# Side-chain changes in a minibinder against FlbT

Target, the flagellar biosynthesis repressor FlbT from Sphingomonadales (possibly one domain of it): MLRISLRDGEALVVNGAMLRSKGRTELVIENKVALLRGREIMAPEEATSTARRLYFATMMAYLGDEPEAHKNQVIDELTLLIPAMTCDAGRAACVRFARLVAEGDYYRGLAACRTLIEFEGAALVPANEAA

Starting binder, 82 residues: QAPTEADFLIAVVRFIFIKYDFLIRIARASGAERRRIKRRYRRKFERFKRRFRRRFRGAGFGYDEMMEAIDEFLEIIDRVEE

The predicted pose of the binder on its target:
Amino acid sequence: MLRISLRDGEALVVNGAMLRSKGRTELVIENKVALLRGREIMAPEEATSTARRLYFATMMAYLGDEPEAHKNQVIDELTLLIPAMTCDAGRAACVRFARLVAEGDYYRGLAACRTLIEFEGAALVPANEAA
Amino acid sequence: QAPTEADFLIAVVRFIFIKYDFLIRIARASGAERRRIKRRYRRKFERFKRRFRRRFRGAGFGYDEMMEAIDEFLEIIDRVEE
């Protein structure tokens, strides 16, 4: 059993259904569901980089939207991201993420993908700014 | 052109996806469907193995470990109950 408090306009996804609160709302979820809240939800217009497109595809697979098509998109985007990684840790993170998506563990895949987004951002920072 | 470490890791990712696709499909199947899935994926992994060997033999990166993993999975496919 999970209690959820939503502020006005706050989004919630339950088993693929997108909900948006009108006013302050309290809900109780009484059984296991595929759930995404607030910051876990990526809007399509936010999927503007390779790692963010990986996140979006994984989110769609988690929500039950054509998981096979989104797995293919994940492979295609990883083909771009792996060569762009500048360190061994980033490349290893790509493989760990790939395994989670391949086995269908999409929720843990989303968590792993946030790490890829961080590595991607670090790879794009010029060296003199990183100092 | 000599393959890079990135090329090798992409091949590892492709292997992982084919492997779990088989495992998921076989878990959902019964009877004659299991035999068809076993034959299809055995051919798919043999083709993958030939392409992988052709491209990465002598390149390093853990080639021997990957070849062992592919061969081990081919044996798993053969041992799946029909």

The site is a helical surface on the target. It combines nonpolar residues (V74, I75, L78, I82, P83, V95, A98, V101, A102) with T79 and the charged E68, K71, D88, R91, R99 and E103. The binder lays its first helix across it.

All structures and binding effects here are computed predictions, not measurements. Each mutant is built on and compared with the current lead, which is initially the starting binder.

## 1. L9F and I16V

In the binder's first helix, L9 packs against target I82 and R91, and I16 against target R99. Together, L9F and I16V are expected to lower affinity sharply.

F9 and V16 keep the same partners, while binder R14 loses target I75 and binder K19 moves away from target R99. A bulkier residue at 9 and a shorter one at 16 may shift the helix, but their effects cannot be separated. Neither is kept.

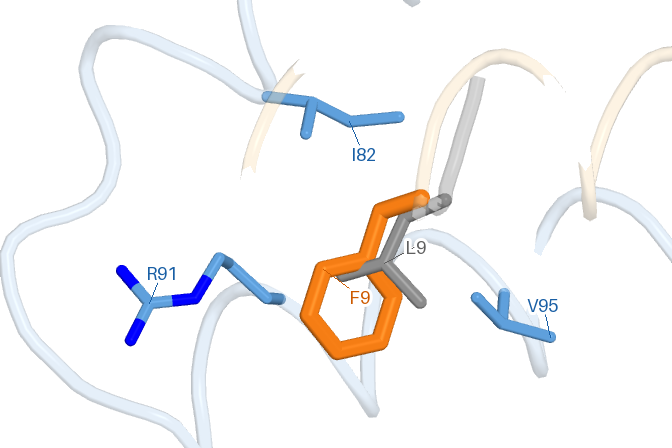
L9F beside target I82, R91 and V95, with the old side chain gray, the new one orange and target residues blue. These views use one predicted model apiece and draw its polar contacts as dashes; some don't hold up in repeat predictions, and the text doesn't count them.

## 2. R25K and I26A

Binder R25 and I26 lie further along the first helix and make no steady contact with the target. Introduced together, R25K and I26A give an improved predicted affinity.

Neither new residue engages the target, so contacts do not explain the gain. Alanine favors helices and might help indirectly, though it is not tested alone. This mutant becomes the current lead.

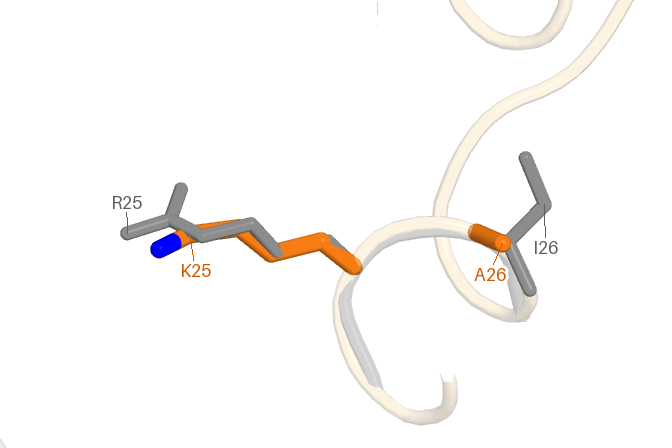
R25K and I26A, with no target residue near enough to draw.

## 3. I10S and I16S

Binder I10 rests on target T79, I82 and P83, and I16 on target R99. Incorporating I10S and I16S is predicted to reduce affinity greatly.

The mutant cannot be placed reliably on the target. Small, polar serines probably remove too much nonpolar surface from the binding face. Both isoleucines stay.

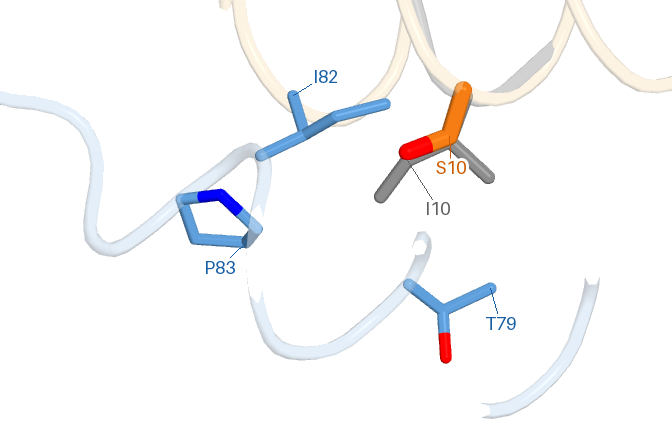
I10S, laid onto the earlier design's pose, with target T79, I82 and P83.

## 4. E82D

E82, the binder's C-terminal residue, lies in a loop with no lasting target contact. The E82D change seems to do nothing to predicted binding.

D82 is also free of the target, and keeps the charge on a shorter side chain. The current lead stands.

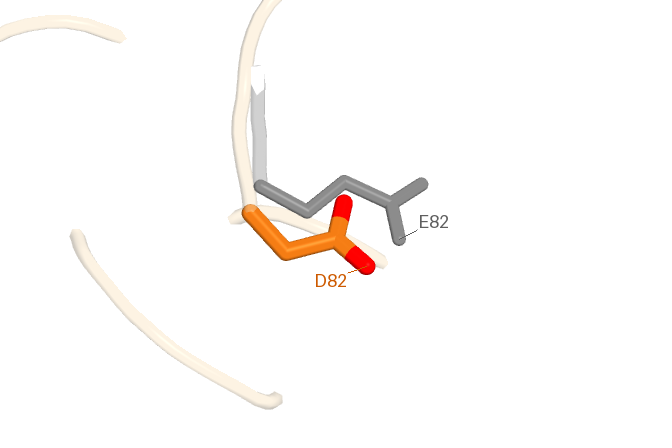
E82D, with no target residue in range.

## 5. I10M

Looked at I10M today, at the binder position that covers target T79, I82 and P83. Predicted call: binding is about the same.

M10 keeps target T79 and I82, loses P83 and reaches L78. The long, flexible side chain seems to trade one nonpolar contact for another. It is not carried forward.

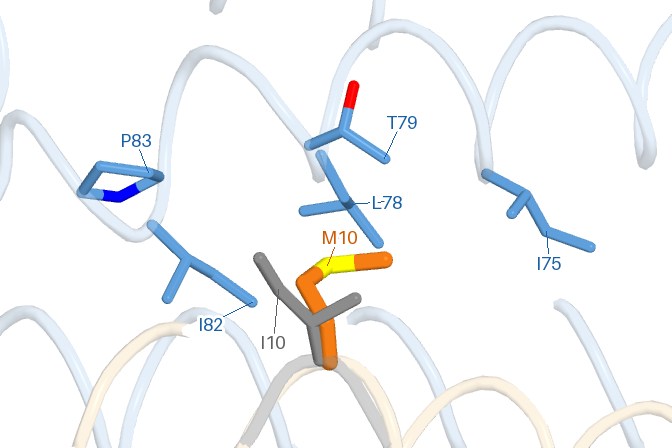
I10M among target I75, L78, T79, I82 and P83.

## 6. I16V and Y20F

Binder I16 lies against target R99, and Y20, a helical turn later, against target A102 and E103. I16V with Y20F is expected to lower affinity.

Both new residues keep those partners, so the contacts offer no clear cause. The loss of a carbon at 16, of the hydroxyl at 20, or of both may loosen the fit. The pair is dropped.

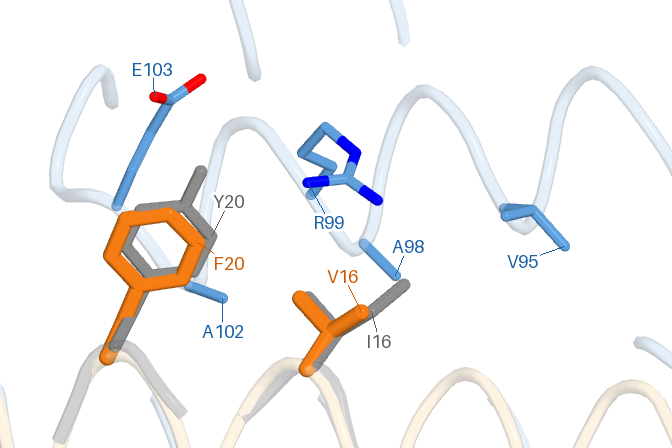
Y20F and I16V with target V95, A98, R99, A102 and E103.

## 7. L9Y

In the current lead, binder L9 packs against target R91. Introduced into the binder, L9Y gives a predicted affinity that is roughly conserved.

Y9 touches target I82 and V95 as well as R91, without a net gain. There appears to be room for a ring here, so bulk at 9 is a less likely sole cause of the loss in mutant 1. L9 stays.

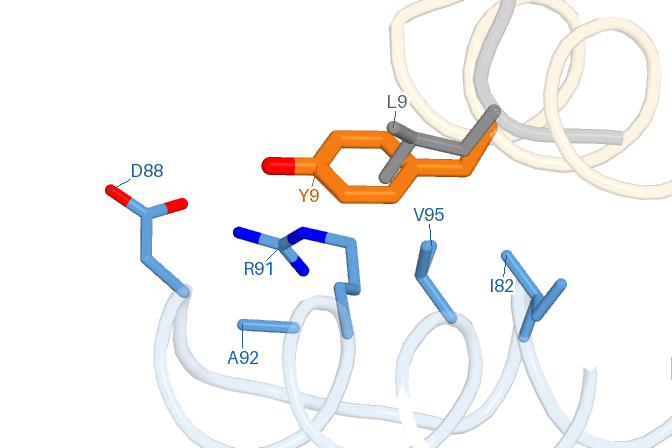
L9Y with target I82, D88, R91, A92 and V95.

## 8. I10L

I10L moves the branch point of the binder side chain that meets target T79, I82 and P83. Incorporating it is predicted to reduce affinity.

L10 holds target T79 and I82 but loses P83. Methionine also loses P83, yet reaches L78 in exchange, which leucine does not. Shape therefore seems to matter along with hydrophobicity, and I10 is retained.

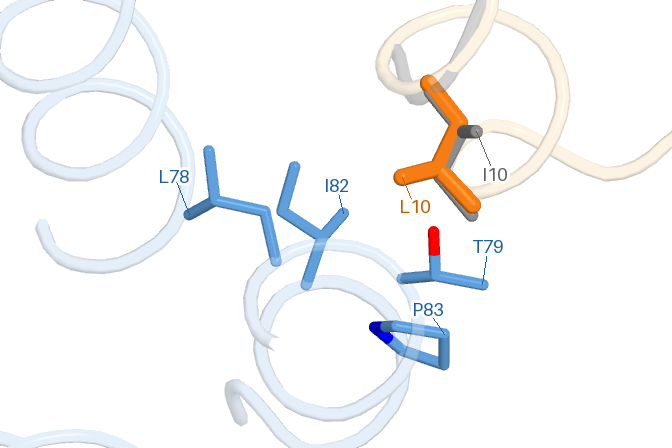
I10L with target L78, T79, I82 and P83.

## 9. Y20M and D21V

Binder Y20 contacts target A102 and E103, while binder D21 sits near the like charge of target E68. In the prediction, the Y20M and D21V changes seem to hurt badly.

M20 touches only target A102, and V21 has no steady partner. Any relief of charge repulsion may be outweighed by the missing ring or by valine's weak helix preference. Both changes are discarded.

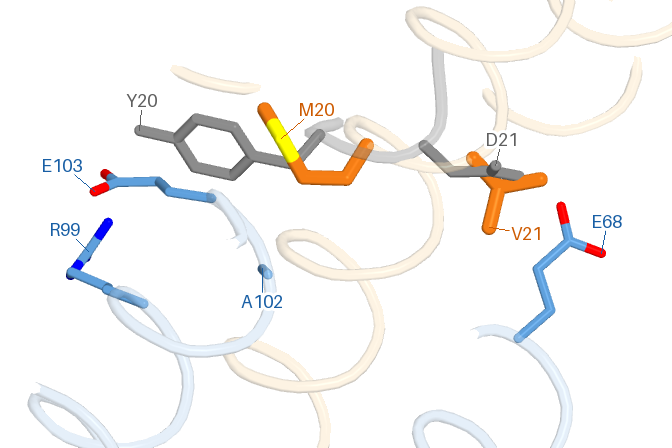
Y20M and D21V with target E68, R99, A102 and E103.

## 10. Y20N

Looked at Y20N alone today, replacing the binder ring that lies over target A102 and E103. Predicted call: greatly reduces binding.

No trustworthy bound arrangement emerges. Asparagine is polar but short, and probably cannot cover the surface that tyrosine does. Y20 stays.

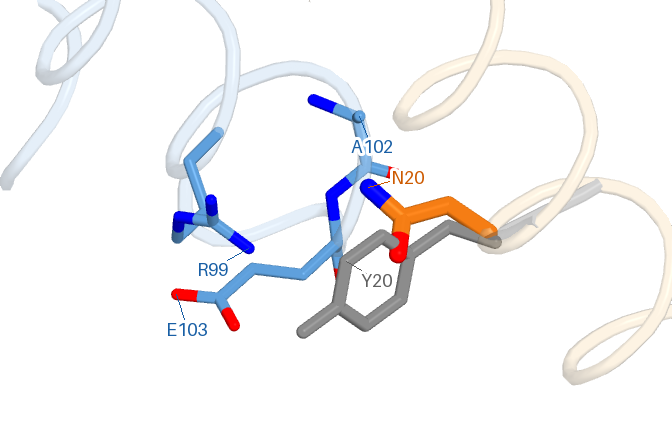
Y20N, overlaid on the earlier design's pose, with target R99, A102 and E103.

## 11. F45A

F45 sits in the binder's second helix and has no stable target contact. F45A in the binder is expected to raise affinity for the target.

A45 does not touch the target either, leaving the gain unexplained by contacts. Removing the ring may change how the binder's own helices settle. This mutant, which also carries R25K and I26A, becomes the current lead.

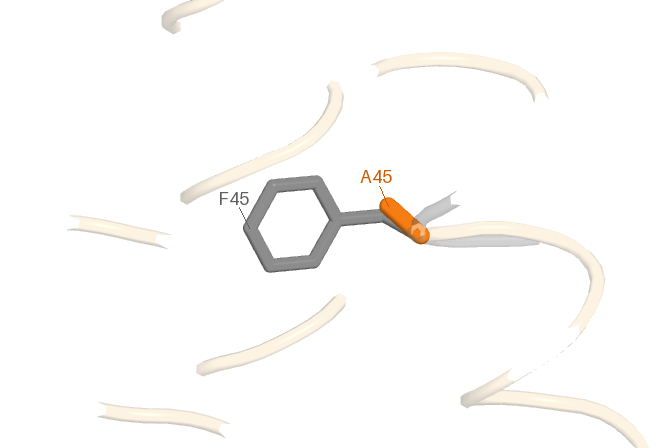
F45A, with no target residue close enough to show.

## 12. Y20L

Y20L puts a branched aliphatic side chain where the binder meets target A102 and E103. It gives a predicted affinity that is severely compromised.

The bound position of this mutant is uncertain. Taken with Y20N, the result suggests that neither a nonpolar nor a polar side chain of this size replaces tyrosine's long, flat ring. The current lead is unchanged.

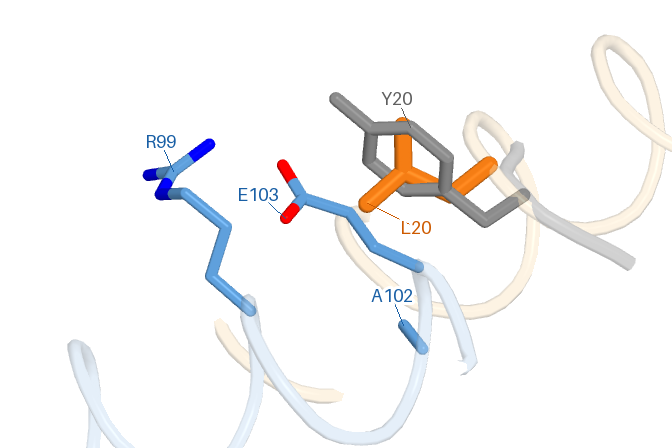
Y20L with target R99, A102 and E103.

## 13. D7E and F17L

Both positions are in the binder's first helix. D7 has no steady partner, whereas F17 nestles among target K71, I75, A98, V101 and A102. Incorporating D7E and F17L is predicted to reduce affinity steeply.

E7 remains out of contact, and L17 keeps only target I75 and A102. An underfilled pocket is the likelier cause, although F17L is not tested alone. Neither change is kept.

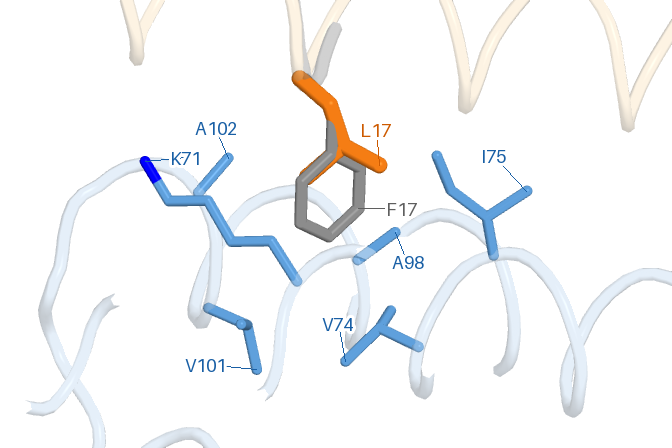
F17L with target K71, V74, I75, A98, V101 and A102.

## 14. I16P and K25R

Binder I16 leans on target R99, and binder K25 has no regular partner. The I16P and K25R changes seem to hurt predicted binding.

P16 touches target A102 instead of R99, R25 forms a salt bridge with target E68, and binder V13 gains target I82 and V95. Proline lacks the backbone NH that helical hydrogen bonding needs, so distortion may outweigh the new contacts. The pair is set aside.

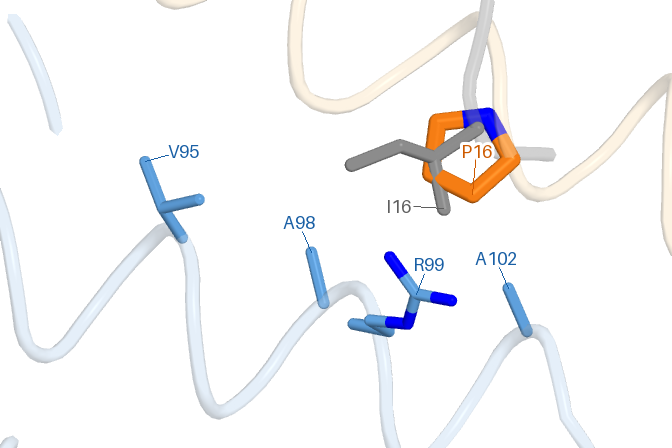
I16P with target V95, A98, R99 and A102.

## 15. E81P

Looked at E81P today, in the binder's terminal loop, where E81 makes no steady target contact. Predicted call: does little or nothing to binding.

P81 also stays off the target, and the end of the chain probably accepts proline more readily than a helix would. The current lead stands.

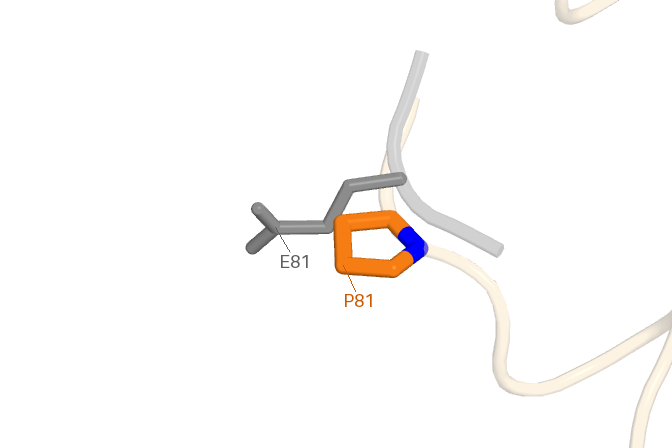
E81P, with no target residue nearby to draw.

## 16. L9M and Y20F

Binder L9 packs against target I82 and R91, and Y20 against target A102 and E103. L9M with Y20F is expected to lower affinity substantially.

M9 loses target I82, and the salt bridge from binder E5 to target R91 disappears. F20 keeps its partners and adds target R99. Looser packing around position 9 may be responsible, but both mutants containing Y20F fare worse, so the missing hydroxyl is also a suspect. Neither change is kept.

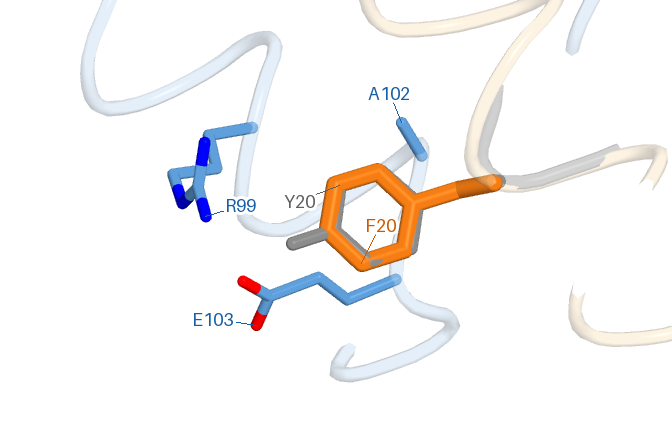
Y20F with target R99, A102 and E103.

## The resulting design

The best design overall is mutant 11, which carries R25K, I26A and F45A. It has a confidently modelled interface and is predicted to bind better than the starting binder.

Its sequence: QAPTEADFLIAVVRFIFIKYDFLIKAARASGAERRRIKRRYRRKAERFKRRFRRRFRGAGFGYDEMMEAIDEFLEIIDRVEE

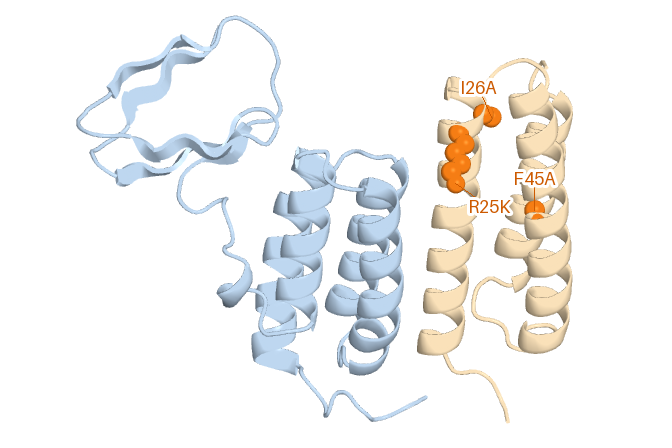
The whole final complex, with the target pale blue, the binder pale orange and side chains that differ from the start as orange spheres.

## What this target wants

The predictions favor a helix with a largely nonpolar face. Binder A6, L9 and I10 cover the target's T79, I82, P83 and R91, with a salt bridge from binder E5 to that arginine. Binder V13 meets target A98, I16 meets R99, F17 fills the pocket between I75 and A102, and Y20 covers A102 and E103.

Tyrosine at binder position 20 has the clearest support, since every mutant replacing it is predicted to bind worse. Position 10 favors isoleucine or methionine over leucine, and position 9 accepts leucine or tyrosine. Phenylalanine at 17 and isoleucine at 16 also look worth keeping, though that evidence comes only from paired changes.

The predictions argue against smaller or small polar side chains on this face, and against proline within the helix. Added contacts do not guarantee a gain. The changes tried in the binder's terminal loop make little difference, while the predicted improvements come from smaller side chains at positions 25, 26 and 45, none of which steadily touches the target.